The starting design is a 66-residue helical minibinder, modelled with its first helix lying along its target, a LuxR family transcriptional regulator from the Terrabacteria group.

Target sequence: MKSQMSRINKEHRAELQQAYKELKKRAAVYQIRNTMNGKLFIDSTLNLKTLNGEKFMLNMGTHNNRSLQQEWKEFGEDAFVFEVLEELKKPENEYVDIKDELKKLKDKWLGQVQPYGEKGYN

Starting binder: SLEDDEPLDPDEREDLIEKADHSIRVLRKNGASYAKVRKKLSPRKWALFLETARRVEREERRARRQ

Modelled complex:
């Protein structure tokens, strides 16, 4: 009984600590722009510190977007720039669904920019 | 650059481990070597990549044992 109550309290504290860590992260919508042809790739991240990992995958040849990966190899890393389009505002409380808010923000930018076909890689 | 070899931010490190895991599994499936990977990574990121590669290799060996 006492260990069950202690476990529940520890689980609650862990949830609050995780929510606090997520509130400190800079979530954003960004683009990768090929400066040689103007094509765009728009994506989002819960944490801007993951952009170096995107570059890592493209440099490894293992990124999931095949057309972006192909042009990254063809034009080289120096042809591309990463640009933050909009940071998600810090949520007012830990109950805000950050993933849903970020998806809405990404959809807004996709609709505005339309990075499809010859305009981009999405 | 000297900044490329500085200690990684914990969030960046966690992300790189996850992406290294993905990249290693793709490279292994395709029969590709890691030779080009070393040239593209700082010493700290290379050590992290190797550490991750050894873990993936252990997991795949275990999966083959019945």
């Amino acid at each position: 009984m006492k260990s069950q109550m202690s476990r529940i309290n520890k689980e609650h504290r862990a949830e609050l600590q995780q929510a606090y860590k997520e509130l400190k992260k800079r979530a954003a919508v960004y683009q990768i722009r090929n400066t040689m042809n103007g094509k765009l790739f728009i994506d989002s991240t819960l944490n801007l510190k993951t952009l170096n990992g995107e570059k890592f995958m493209l440099n490894m040849g293992t990124h999931n977007n095949r057309s972006l990966q192909q042009e990254w190899k063809e034009f080289g890393e120096d042809a591309f720039v990463f640009e933050v389009l909009e940071e998600l505002k810090k949520p007012e409380n830990e109950y805000v669904d950050i993933k849903d808010e970020l998806k809405k923000l990404k959809d807004k930018w996709l609709g505005q920019v339309q990075p499809y076909g010859e305009k981009g890689y999405n | 650059s000297l900044e490329d070899d500085e200690p990684l931010d914990p969030d960046e490190r966690e992300d790189l481990i996850e992406k290294a895991d993905h990249s290693i599994r793709v490279l292994r499936k395709n029969g590709a070597s890691y030779a080009k990977v070393r040239k593209k990574l700082s010493p700290r990121k290379w050590a992290l990549f190797l550490e991750t590669a050894r873990r993936v290799e252990r997991e795949e060996r275990r999966a083959r044992r019945q």

At one end of the interface, binder D9, D11, E12 and D15 meet target K49, N47, N52 and T50, respectively. In the middle, binder K19 forms a salt bridge with target E54, while binder L16, A20, L41 and F49 gather around target F56. Farther along, binder S23, V26 and L27 rest against target T62. All structures and binding outcomes here come from prediction, not measurement.

Step 1 is P10E+D11E+K19Q, and predicted binding is severely impaired. The variant has no reliable placement on the target. Binder K19 had paired with target E54, hydrogen-bonded to the T50 backbone and lain against G53, F56 and M57. Neutral glutamine cannot make that salt bridge, though the other substitutions may contribute.

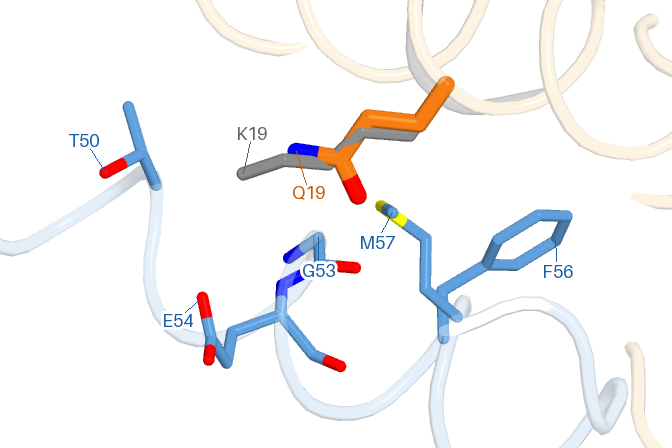
K19Q near target T50, E54 and F56, with the old side chain gray, the new one orange and target residues blue. These views use one predicted model apiece and draw its polar contacts as dashes; some don't hold up in repeat predictions, and the text doesn't count them.

Step 2, E3V+D4N+E6D, scores above the current lead in predicted binding. None of these binder loop positions touches the target steadily before or after, so their contacts do not explain the gain. All three substitutions carry forward.

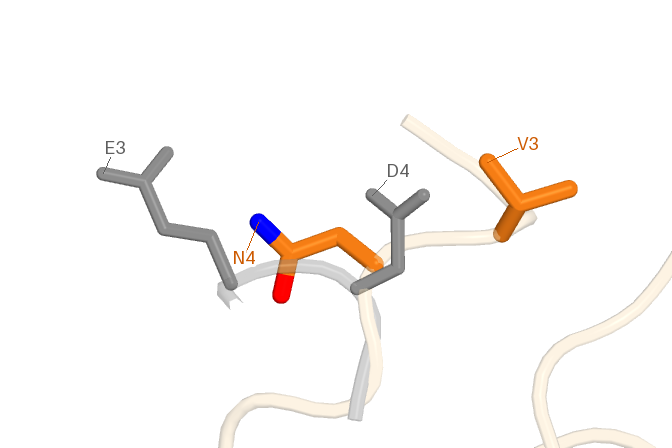
E3V and D4N, with the old binder overlaid on the new pose and no target residue close enough to draw.

Step 3, L2W+E12D+D15E, gives a large predicted loss of affinity. The shorter binder D12 loses the hydrogen bond to target N52 and only grazes K49. Binder E15 adds a bond to the target G53 backbone, and W2 trades target K55 for G53. Binder D9, D11 and L16 also lose contacts, suggesting a wider disturbance.

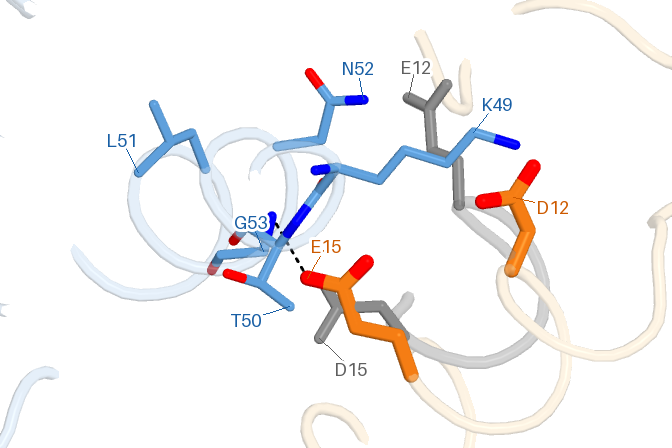
D15E and E12D beside target K49, T50, N52 and G53.

In step 4, S1E+L2F+K19R confers much weaker predicted binding than the current lead. Binder R19 keeps the salt bridge to target E54 but not the backbone bond to T50, and F2 loses leucine's hold on target K55 and F56. Keeping the charge at position 19 is not enough in this combination.

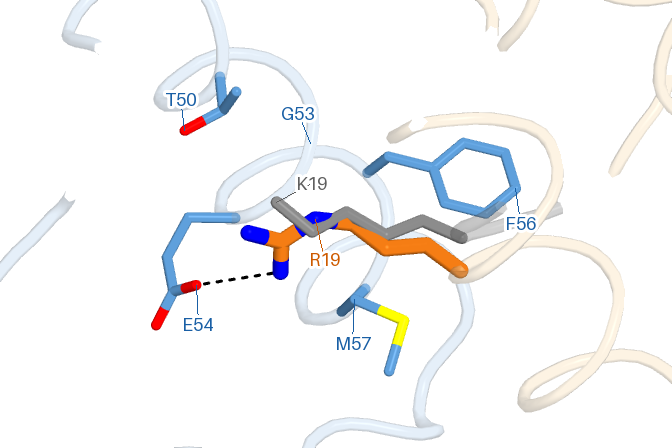
K19R near target T50, E54, F56 and M57.

Checked in silico, step 5, E12N+D15N+K40E, looks like a major downgrade. No convincing complex emerges. The binder loses acids beside target N52 and T50, and reverses the charge of a lysine that lay against target N59 and M60. A glutamate there might be repelled by target E77.

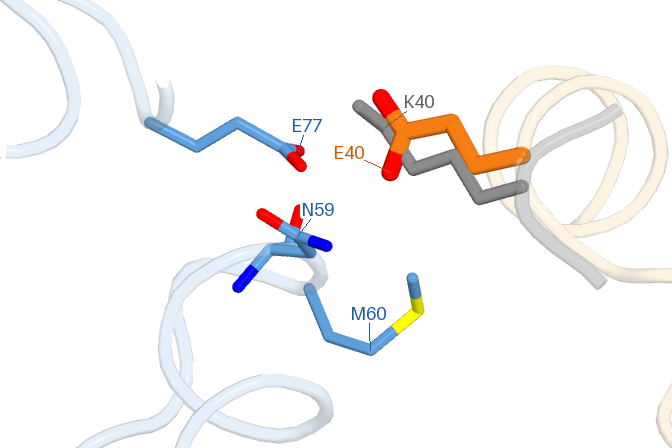
K40E overlaid on the earlier pose, near target N59, M60 and E77.

For step 6, D15P+L16M+K40E, predicted binding deteriorates sharply. The pose is again uncertain. Proline lacks the backbone NH that a helix needs, so it may distort the binder where D15 met target T50 and L16 met target F56. K40E recurs, but still cannot be judged alone.

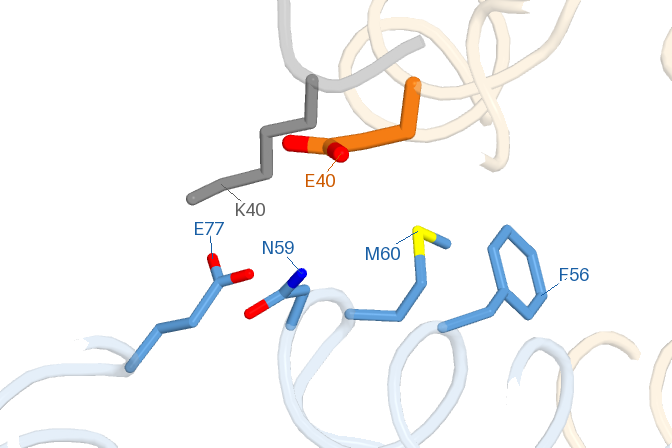
K40E near target F56, N59, M60 and E77.

Step 7 is D11W+E12D+K19D, and predicted binding is badly impaired. The model cannot settle on a pose. Bulky tryptophan replaces the binder acid beside target N47 and K49, the partner of target N52 shortens, and binder D19 would face target E54 with a like charge.

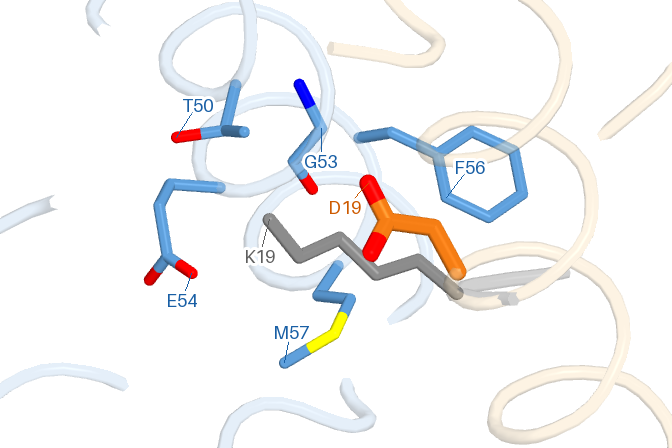
K19D overlaid on the earlier pose, near target T50, E54 and M57.

Step 8, D9S+D11A+D15E, falls far below the current lead in predicted binding. No dependable pose remains. Binder D9 and D11 both lay against the positively charged target K49, so removing both acids plausibly costs electrostatic attraction, along with the hydrogen bond to target N47.

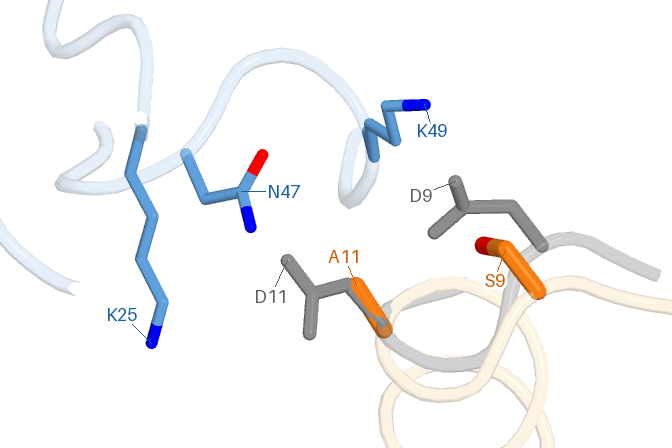
D11A and D9S overlaid on the earlier pose, near target K25, N47 and K49.

Step 9, D11E+D15N+V37A, brings a steep predicted loss of affinity. The binder is not placed with confidence. Position 11 stays acidic, position 15 loses its charge beside target T50, and position 37 shrinks beside target M60. These modest changes cannot be separated here.

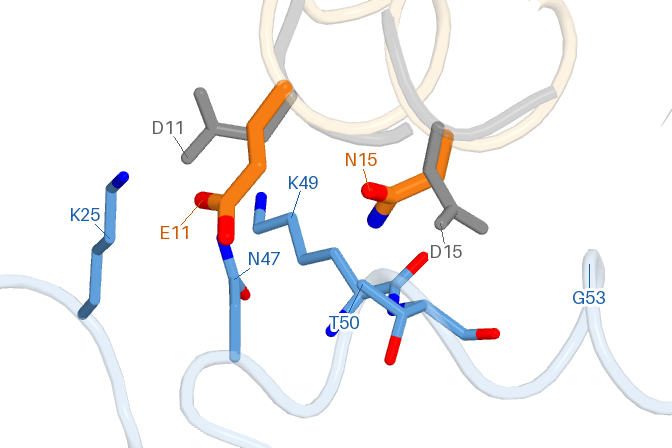
D11E and D15N overlaid on the earlier pose, near target N47, K49 and T50.

In step 10, E12D+L27I+F49L confers diminished predicted binding. Binder D12 keeps the hydrogen bond to target N52 this time, and I27 still touches target T62. However, binder L49 meets target M60 in place of F56, and binder D11 loses its bond to target N47. The lost aromatic pairing may matter.

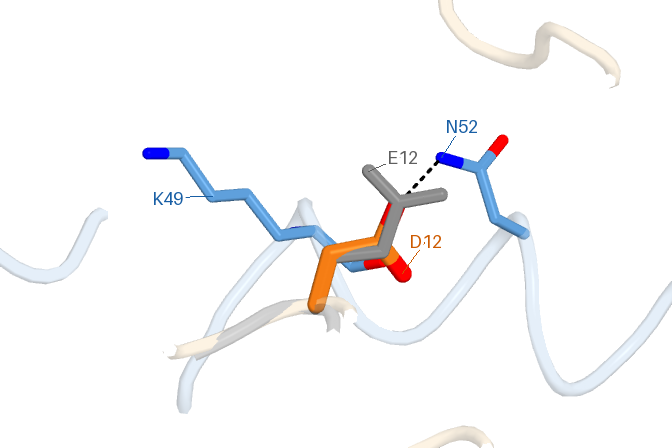
E12D beside target K49 and N52.

Step 11, D15Y+K19H+A20H, looks like a severe downgrade in silico. No clear binding arrangement survives. Rings replace the binder's small side chains against target T50 and F56, possibly crowding the interface, and mostly neutral histidine is a poor substitute for lysine opposite target E54.

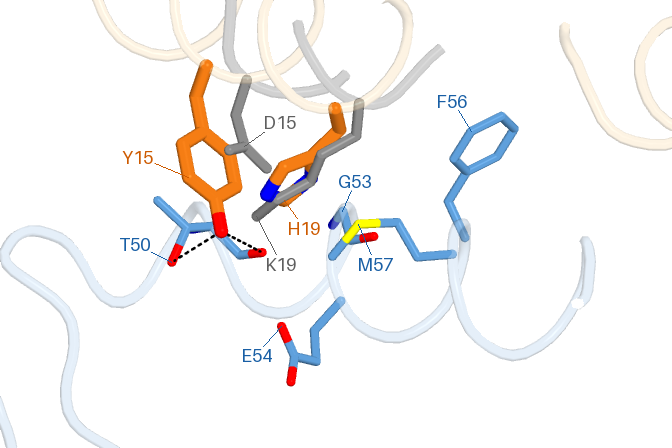
K19H and D15Y near target T50, E54 and F56.

With step 12, E12L+K40R+F49A, binding probably deteriorates. Binder L12 cannot hydrogen-bond through its side chain and only brushes target K49 and N52, while R40 leaves target N59 and M60. Binder A49 still touches target F56, joined by binder W46, but binder K19 loses its bond to the target T50 backbone.

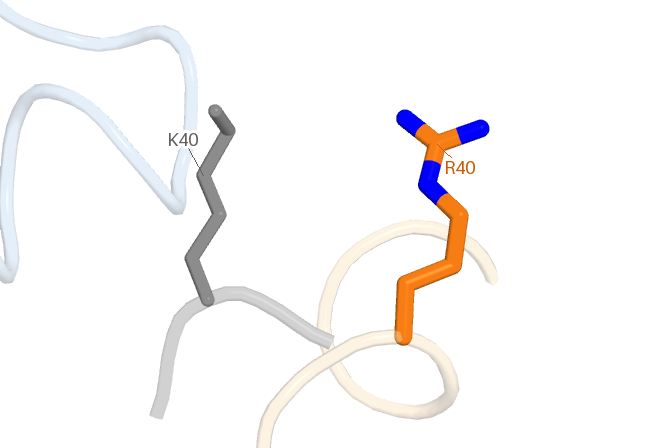
K40R, with the old binder overlaid on the new pose and no target residue close enough to draw.

Step 13 is K19E+L27Q+L41V, and predicted binding is heavily impaired. The placement becomes unreliable. Binder E19 would confront target E54 with another acid, while the leucines that covered target T62 and F56 become polar and smaller, respectively.

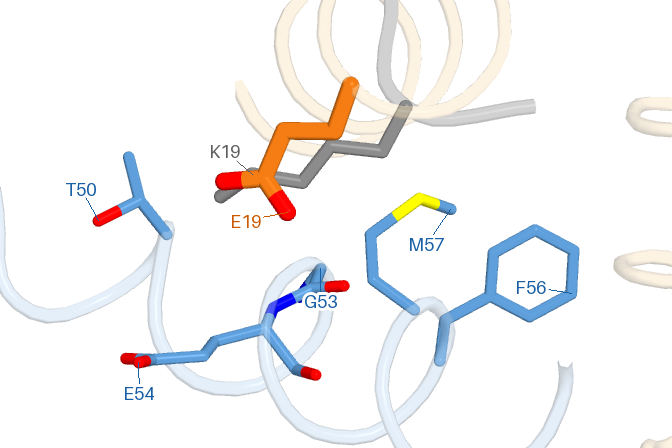
K19E near target T50, E54 and M57.

Step 14, K19T+S23A+K40I, ranks well beneath the current lead in predicted binding. There is no trustworthy pose to inspect. The binder gives up the charge facing target E54, the hydroxyl available to target T62 and the lysine against target N59 and M60, any of which could matter.

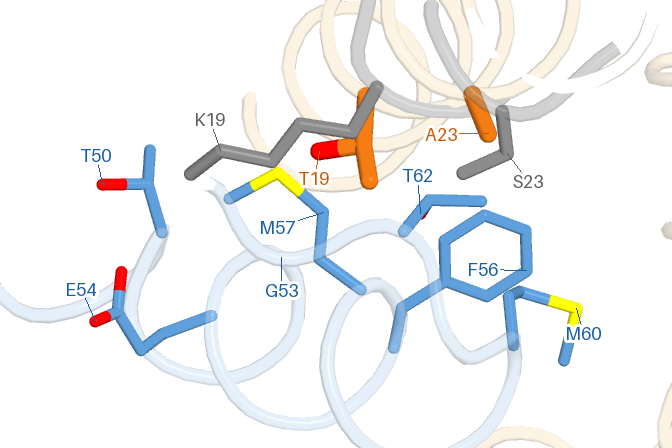
K19T and S23A near target E54, M60 and T62.

Step 15, L16V+V37A+K45D, yields a predicted affinity gain. The smaller binder V16 and A37 still touch target F56 and M60, respectively, and D45 newly reaches F56. The pose shifts, bringing binder L2 against target L51, F82 and E83. This added packing may outweigh the lost hydrogen bonds to target N47 and T62 and the lost salt bridge to E54. All three substitutions carry forward, including V37A, which was part of the loss in step 9.

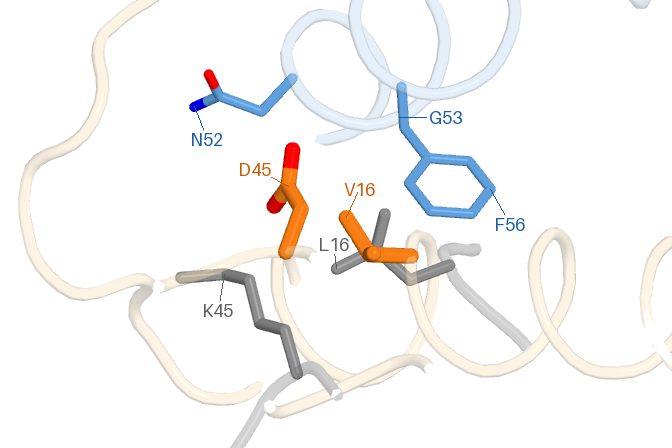
L16V and K45D beside target N52, G53 and F56.

In step 16, L2K+E12Q+K19L confers far weaker predicted binding. The model finds no secure pose. Binder L2 had nestled against target L51, F82, E83 and V84, a largely nonpolar patch likely to disfavor lysine. The binder also loses charges at position 12, beside target K49 and N52, and at position 19.

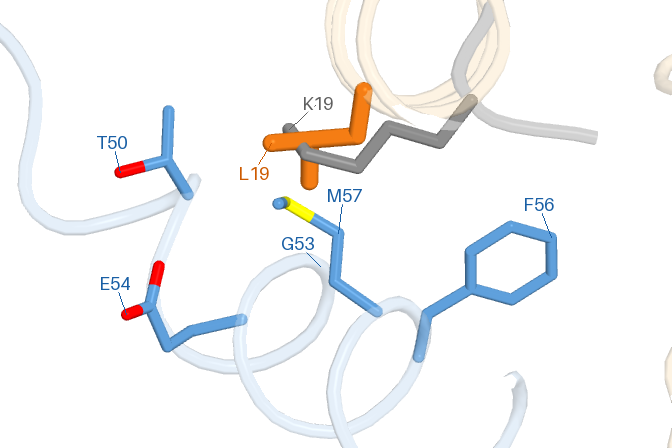
K19L near target G53, E54, F56 and M57.

Checked in silico, step 17, D6G+D11E+R38A, looks like an upgrade. Binder E11 keeps the salt bridge to target K49 and regains the hydrogen bond to N47, perhaps through its longer reach. Binder G6 makes no steady contact, and A38 just skims target M60. D11E also appeared in two large losses, so its value may depend on context. All three substitutions join the current lead.

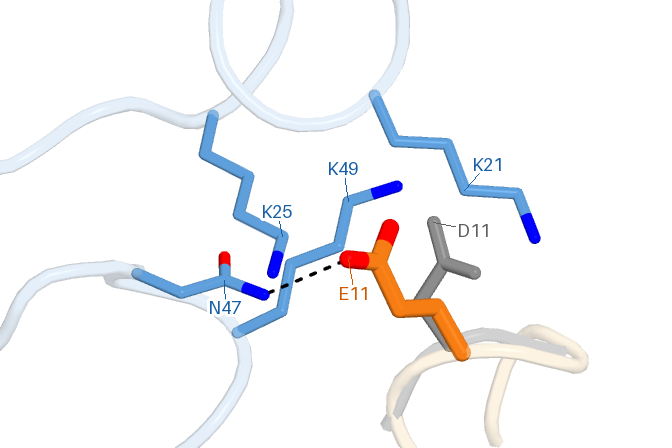
D11E beside target K25, N47 and K49.

For step 18, I24A+A35E+T52V, predicted binding stays about the same. None of these binder positions holds a steady target contact before or after, which fits the outcome. The substitutions are not kept.

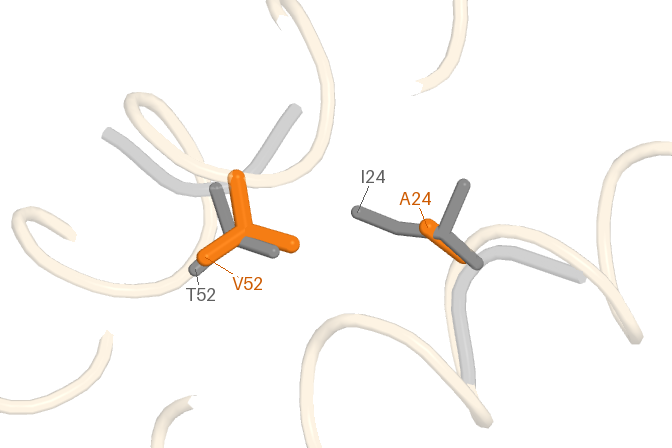
I24A and T52V, with no target residue close enough to draw.

Step 19 is V3T+A37Y+L41S, and predicted binding is impaired. Binder T3 preserves the contacts valine now makes with target L51, N52, K55 and F82, and Y37 rests on target M60. Binder S41 loses leucine's packing against target F56 and M60, a plausible cost, though not an isolated one.

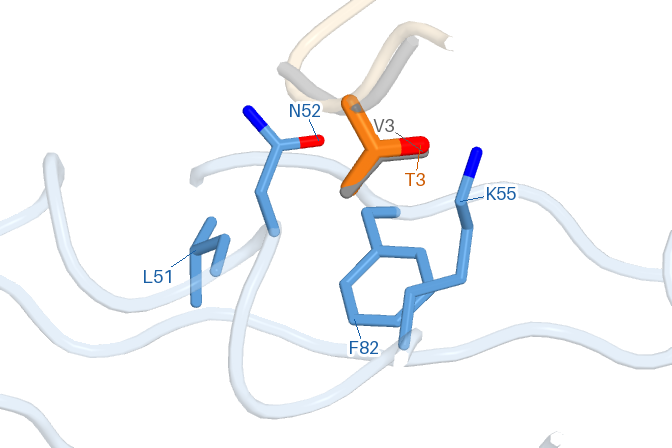
V3T beside target L51, N52, K55 and F82.

The best design is the one from step 17, with a confidently modelled interface and far better predicted binding than the start. Its net substitutions are E3V+D4N+E6G+D11E+L16V+V37A+R38A+K45D.

Final binder: SLVNDGPLDPEEREDVIEKADHSIRVLRKNGASYAKAAKKLSPRDWALFLETARRVEREERRARRQ

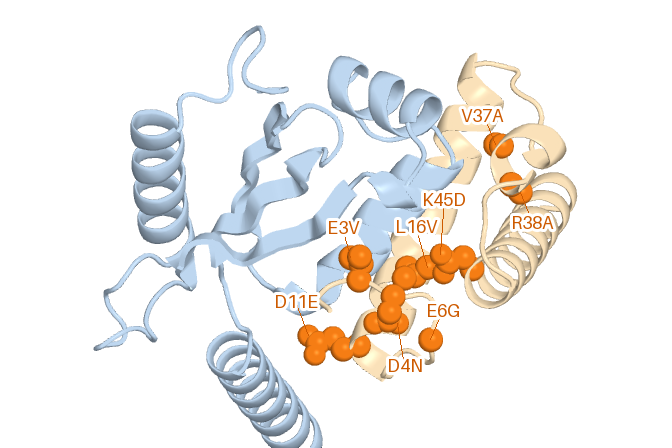
The whole final complex, with the target pale blue, the binder pale orange and side chains that differ from the start as orange spheres.

The predictions favor nonpolar cover over two target patches. Binder L2 and V3 occupy the patch around target L51 and F82, with the adjoining N4 backbone bonding to target N52 and K55. Binder V16, A20, L41 and F49 surround target F56, the last two also covering M60, and D45 packs alongside. Farther on, binder S23 hydrogen-bonds to target T62, flanked by binder V26 and L27.

The favored polar arrangement has acids at binder 9, 11 and 12 facing target N47, K49 and N52, aspartate at binder 15 against target T50, and lysine at binder 19, which again pairs with target E54 in the best design. Binder D5 adds a salt bridge to target K55, although it also lies near the like-charged target E77.

The predictions argue against stripping the acids around target K49, shrinking binder L41 or F49, or replacing binder L2, E12, D15, K19 or K40. Every variant altering K19 or D15 is predicted to bind far worse, even with similar side chains. Because substitutions always came in groups, these preferences are inferences from recurring patterns.